# Mutating a minibinder against a phosphoesterase

Target phosphoesterase: MKKILLLSDTHSHIDDVILKYVNLADQVWHAGDIGNLLVTDTLQKHKPLRAVFGNIDDAKARLEFPLHNRFMCEGVSVWITHIGGYPGKYSPNIIEELQQNTPQLFISGHSHILKVQFDKKLNLLHMNPGACGKSGFHNVRTMLRFVIDGDKIKDLEIIELGSK

Starting minibinder: MELLADVDLVNDKGKTLSFEVYPNGNGRFSVYFRYDGKSGTLNDADEEEFYKFFEKIKEFLKKNGEKFFLKFVESVFRLMLSLYREFQ

Every structure and binding outcome here is a computed prediction, and none has been measured.

## L3→F + A5→S + F72→I + R78→V

Should this set of binder mutations be avoided?

Result: Yes, predicted binding drops sharply. In the starting binder's first strand, L3 and A5 graze target I113 and L114. In its second helix, F72 rests against target L156 and I158, and R78 forms a salt bridge with target E157. The variant cannot be placed reliably, and no single mutation can be blamed.

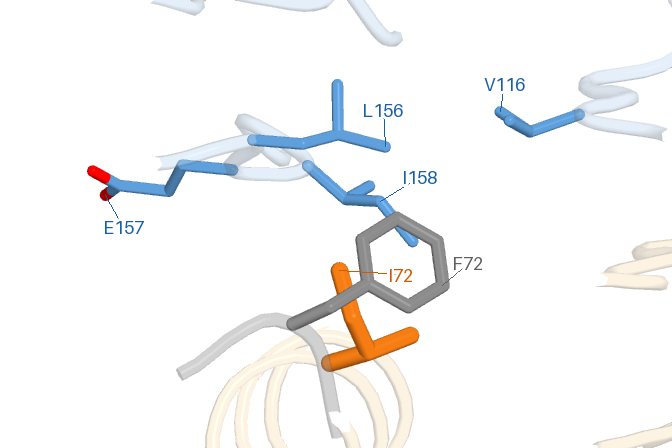
F72→I near target V116, L156, E157 and I158, with the old side chain gray, the new one orange and target residues blue. The close-ups each come from a single predicted structure, whose polar contacts are dashed; a bond that most other predictions lack is treated as absent in the text.

## L9→A

How does this variant's predicted affinity compare with the best design so far?

Result: It falls far short. L9, in the first strand, lies against target V116 and L156. The variant's placement is uncertain, but alanine is probably too small to cover this hydrophobic patch.

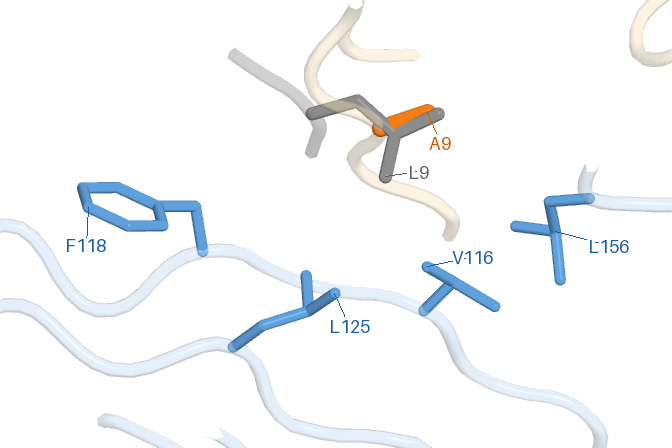
L9→A near target V116, F118, L125 and L156.

## S75→N

If we make S75→N, do we lose affinity?

Result: Yes, predicted affinity falls. From the second helix, S75 touches target E157 and I158 and hydrogen-bonds to the I158 backbone. No dependable pose emerges; the larger asparagine may not fit so close to the target's main chain.

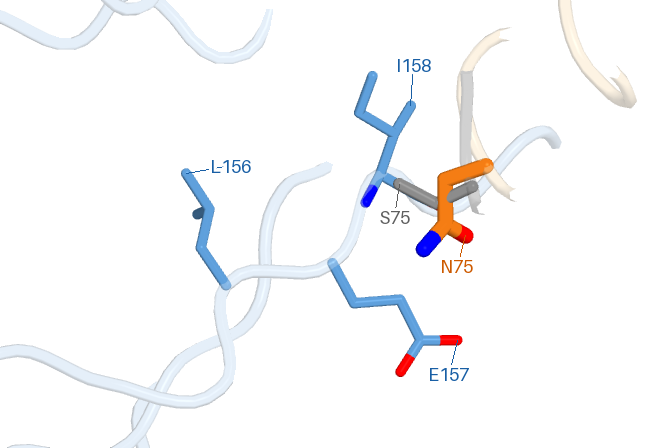
S75→N near target L156, E157 and I158.

## L79→D

We only have budget for variants that improve binding. Does L79→D qualify?

Result: It doesn't; predicted binding goes down steeply. Helix residue L79 sits against target I158 and E160. The new pose is unresolved, but aspartate would remove hydrophobic surface and bring a negative charge near a target glutamate.

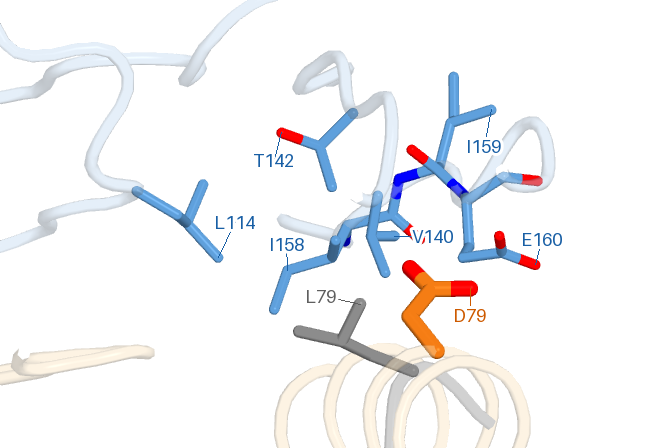
L79→D overlaid on the earlier pose, near target V140, I158 and E160.

## L9→F

What is the expected outcome of L9→F relative to the best design so far?

Result: Binding is likely impaired. Phenylalanine keeps the position hydrophobic, yet the model cannot settle on a pose. Its rigid ring may fit poorly where leucine meets target V116 and L156.

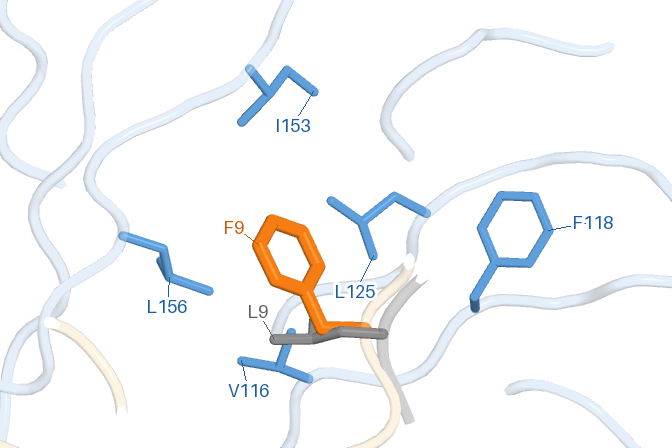
L9→F near target V116, F118, L125 and L156.

## V7→K

Is V7→K a downgrade from the best design so far?

Result: Yes, a large predicted downgrade. V7 only brushes target V116, but its neighbors D6 and D8 pair with the target's strand through backbone hydrogen bonds. The variant has no trustworthy pose; a long, charged side chain may disturb that pairing.

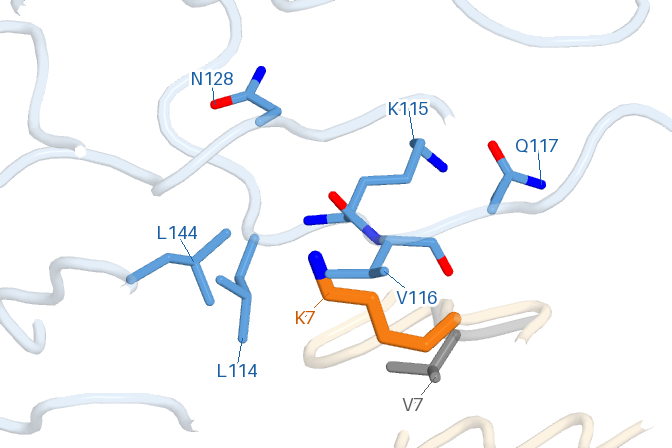
V7→K overlaid on the earlier pose, near target L114, K115 and V116.

## E2→L + S75→E + V76→M + F87→Y

Should this combination be avoided?

Result: Yes, predicted binding drops heavily, leaving the pose in doubt. E2 and F87 have no consistent target contacts, while S75 and V76 both meet target I158. Glutamate at 75 could crowd the backbone or repel target E157, though its effect is not isolated.

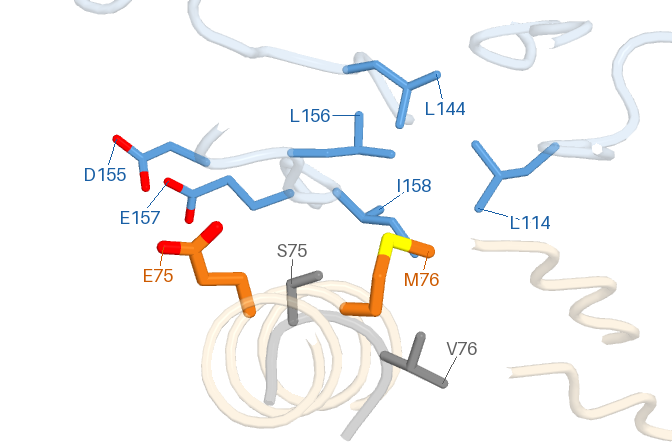
S75→E + V76→M overlaid on the earlier pose, near target L156, E157 and I158.

## F72→Y

How does F72→Y compare with the best design so far?

Result: Its predicted affinity falls well short, with no reliable placement. Tyrosine adds a hydroxyl to the ring that meets target L156 and I158. The extra length and polarity may both suit this nonpolar surface poorly.

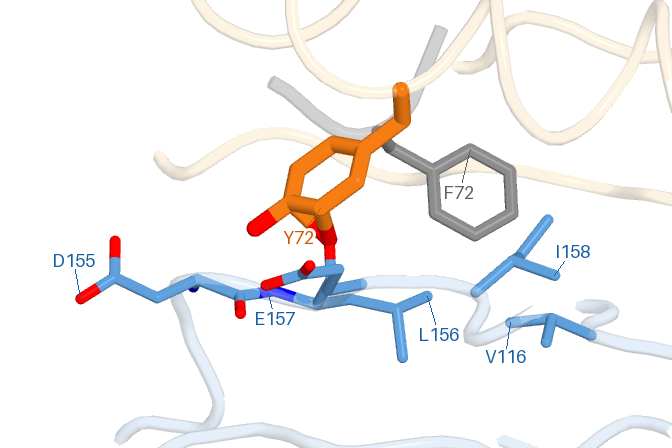
F72→Y near target V116, L156, E157 and I158.

## D6→L + D8→N

If we make both mutations, do we lose affinity?

Result: No, predicted affinity is about the same. Position 6 gives up its salt bridge to target K115 and its backbone bond to target L114, but now leans on target Q117. Position 8 loses its Q117 contact, and binder E86 no longer nestles against target S163.

Backbone bonds to target V116 and F118 persist, which may explain the tolerance, since these bonds need no particular side chain. The starting design remains the best so far.

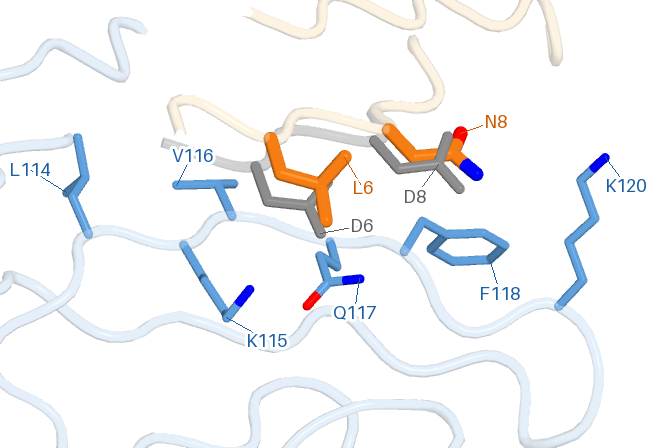
D6→L + D8→N near target L114, K115, V116, Q117 and F118.

## L3→H + L9→M + K71→G + F87→M

If only improvements are worth making, does this set qualify?

Result: It doesn't; predicted binding goes down and the pose is uncertain. L3 lightly touches target I113, L9 meets target V116 and L156, and F87 has no regular partner. Glycine removes K71's salt bridge to target D155 and may loosen the helix. These effects cannot be separated.

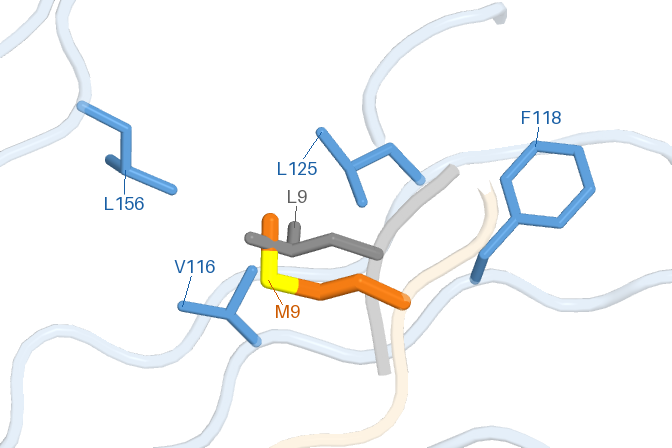
L9→M near target V116, F118, L125 and L156.

## A5→K

What outcome should we expect from A5→K?

Result: Binding is likely impaired. A5 makes only glancing contact with target L114, and the variant has no clear pose. A charged lysine may be unwelcome beside that leucine.

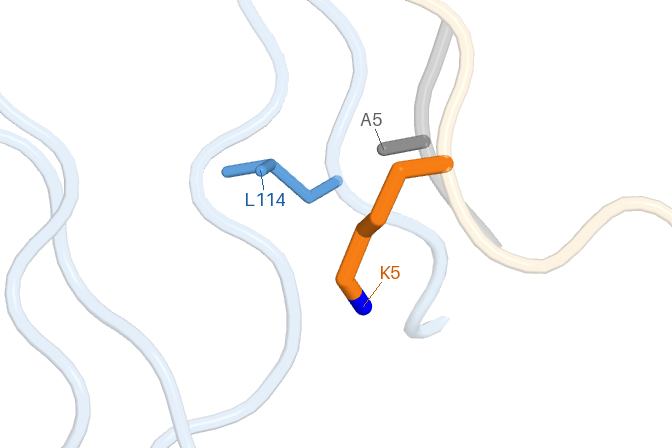
A5→K beside target L114.

## L3→D + L79→R

Is this pair a downgrade from the best design so far?

Result: Yes, a severe predicted downgrade, without a dependable pose. Each mutation puts a charge where a leucine meets a target isoleucine, I113 for L3 and I158 for L79. Either could be responsible, though the outcome echoes L79→D.

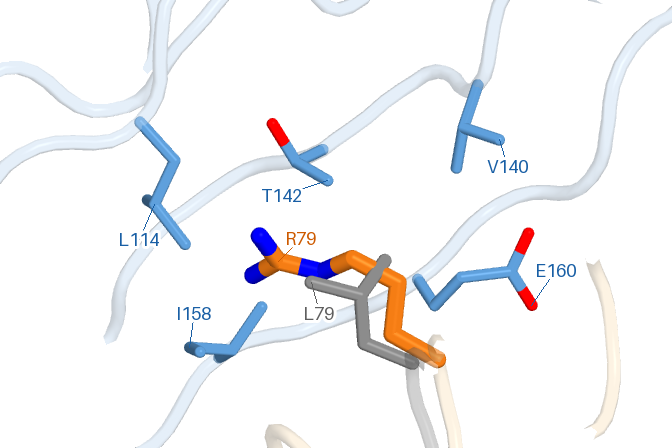
L79→R overlaid on the earlier pose, near target V140, I158 and E160.

## L4→V + A5→V + D6→E + T16→E

Should these mutations be avoided?

Result: No, they boost predicted binding, and this becomes the best design so far. Both valines keep light contacts, V4 with target I113 and L114, and V5 with L114. E6 retains the salt bridge to target K115 and the backbone bond to V116, loses the one to L114, and gains a hydrogen bond and contact with Q117.

In the second strand, E16 turns a faint touch on target K120 into a salt bridge. Binder F68 also reaches target L156, and binder L79 reaches target V140. The glutamates' reach plausibly helps, but neither is tested alone.

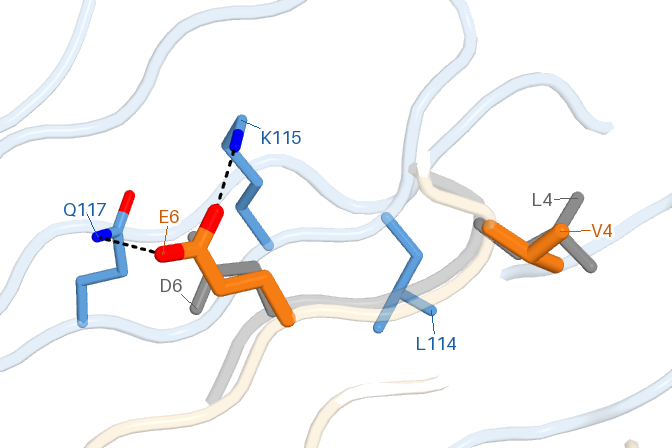
D6→E + L4→V near target L114, K115 and Q117.

## F72→M

How does F72→M compare with the best design so far?

Result: It outperforms it in predicted affinity and is carried forward. Methionine keeps the contacts with target L156 and I158 but drops the ring's contact with E157. Binder D8 gains a hydrogen bond to target Q117, while binder L9 loses touch with target L156. A flexible, nonpolar chain may fit this patch better than a ring.

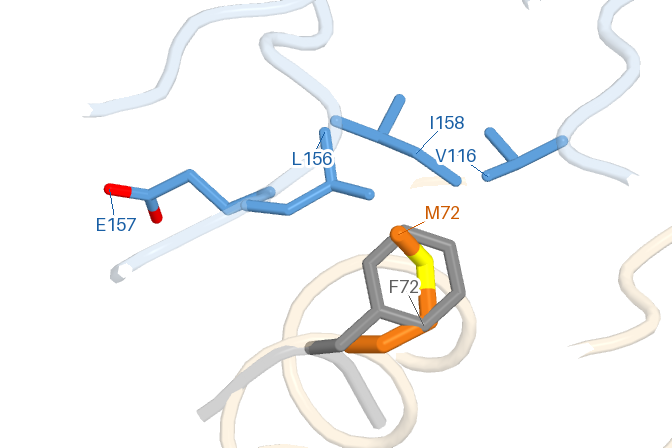
F72→M near target V116, L156, E157 and I158.

## L9→I

If we make L9→I, do we lose affinity?

Result: Yes, predicted affinity falls a long way. Isoleucine still meets target V116, although binder D8 loses its hydrogen bond to target Q117. That small change hardly explains the size of the drop. Together with the alanine and phenylalanine variants, it suggests that leucine's particular shape matters.

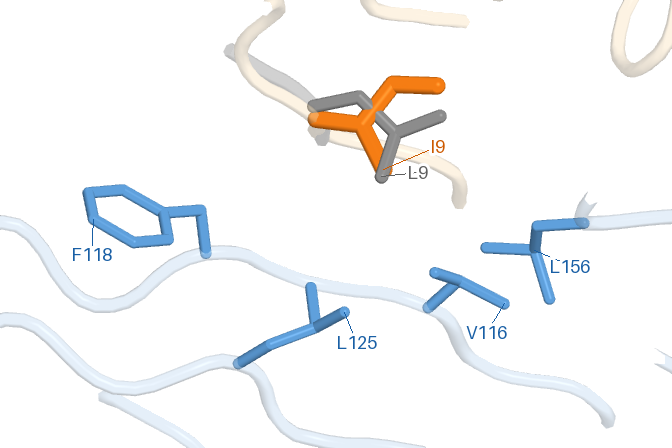
L9→I near target V116, F118, L125 and L156.

## P23→R + S82→A

Does this pair earn a place in a budget reserved for improvements?

Result: It qualifies; predicted binding goes up, and both mutations are kept. In the second strand, P23 has no stable target contact, whereas R23 hydrogen-bonds to target N139. In the helix, A82 still touches target E160 but lacks serine's hydrogen bond to it. The new bond or alanine's preference for helices could contribute.

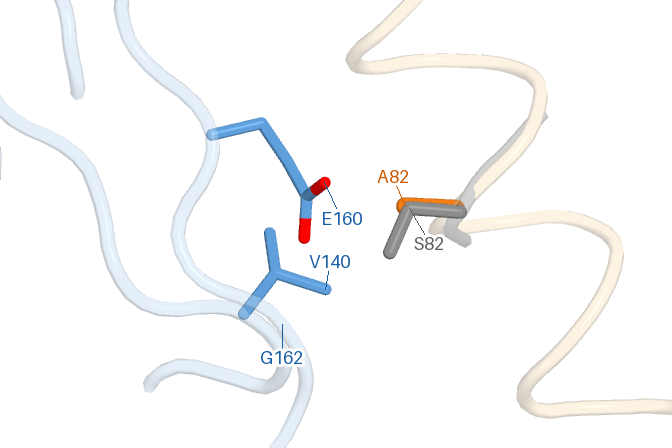
S82→A near target V140, E160 and G162.

## R78→W

What is the expected outcome of R78→W?

Result: Binding is likely impaired, and badly. The salt bridge from R78 to target E157 disappears, and tryptophan finds no lasting contact in exchange. Charge pairing seems to matter more here than bulk.

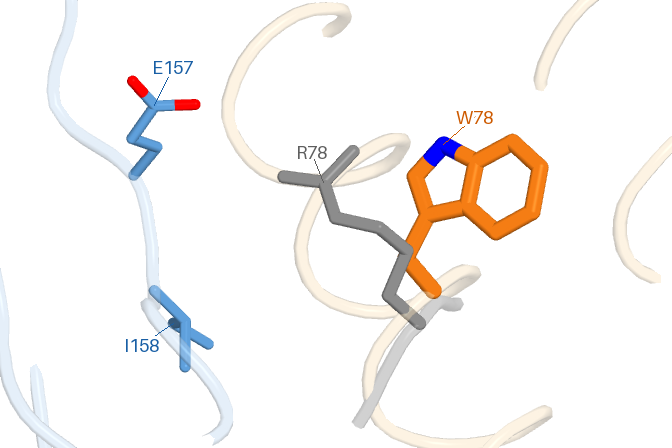
R78→W near target E157 and I158.

## L83→E

Is L83→E a downgrade from the best design so far?

Result: No, it is a predicted upgrade and is kept. Glutamate touches target V140 as leucine does, perhaps using its methylene groups while its charge faces solvent. Binder V5 settles against target L114 and binder A82 against target V140, while binder L79 leaves target E160. The contacts give no clear reason for preferring a charge here.

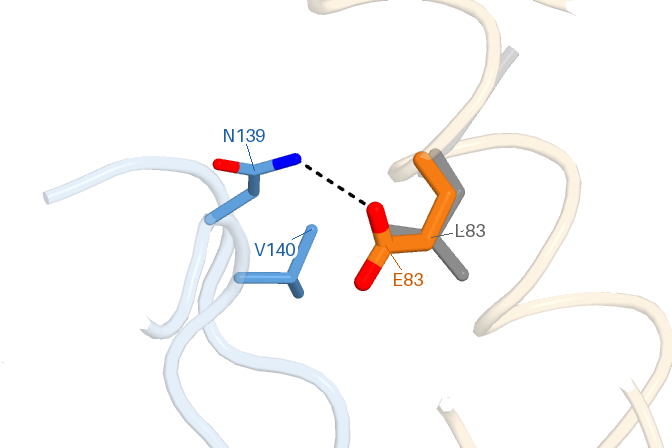
L83→E near target N139 and V140.

## The final design

The best design overall carries L4→V + A5→V + D6→E + T16→E + P23→R + F72→M + S82→A + L83→E. It has a confidently modelled interface and is predicted to bind far better than the start.

Final sequence: MELVVEVDLVNDKGKELSFEVYRNGNGRFSVYFRYDGKSGTLNDADEEEFYKFFEKIKEFLKKNGEKFFLKMVESVFRLMLAEYREFQ

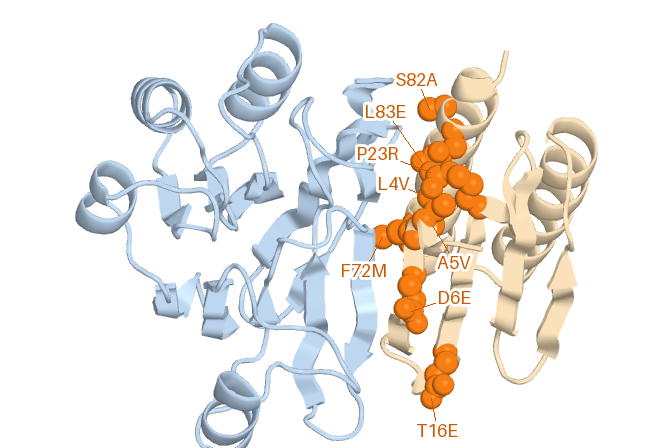
The final complex, with the target pale blue, the binder pale orange and side chains that differ from the start as orange spheres.

## What this target wants

The predictions favor a binder strand whose positions 6 and 8 pair with the target backbone at L114, V116 and F118. These positions tolerate some side-chain change. Nonpolar binder residues L3, V5, L9 and V10 cover target I113, L114, V116 and F118, with leucine preferred over every alternative tried at 9. Glutamates at binder positions 6 and 16 complement target K115 and K120, though their individual value is unknown.

Along the binder's helix, the predictions favor flexible M72 against target L156 and I158, small S75 bonding to the I158 backbone, R78 paired with target E157, and hydrophobic L79 against target V140 and I158. Binder A82 and E83 also meet target V140, while binder K71 and E86 contact target D155 and S163 respectively.

They argue against lysine at binder positions 5 or 7, reshaping L9, tyrosine at 72, enlarging S75, removing the positive charge at 78, and placing a charge at 79.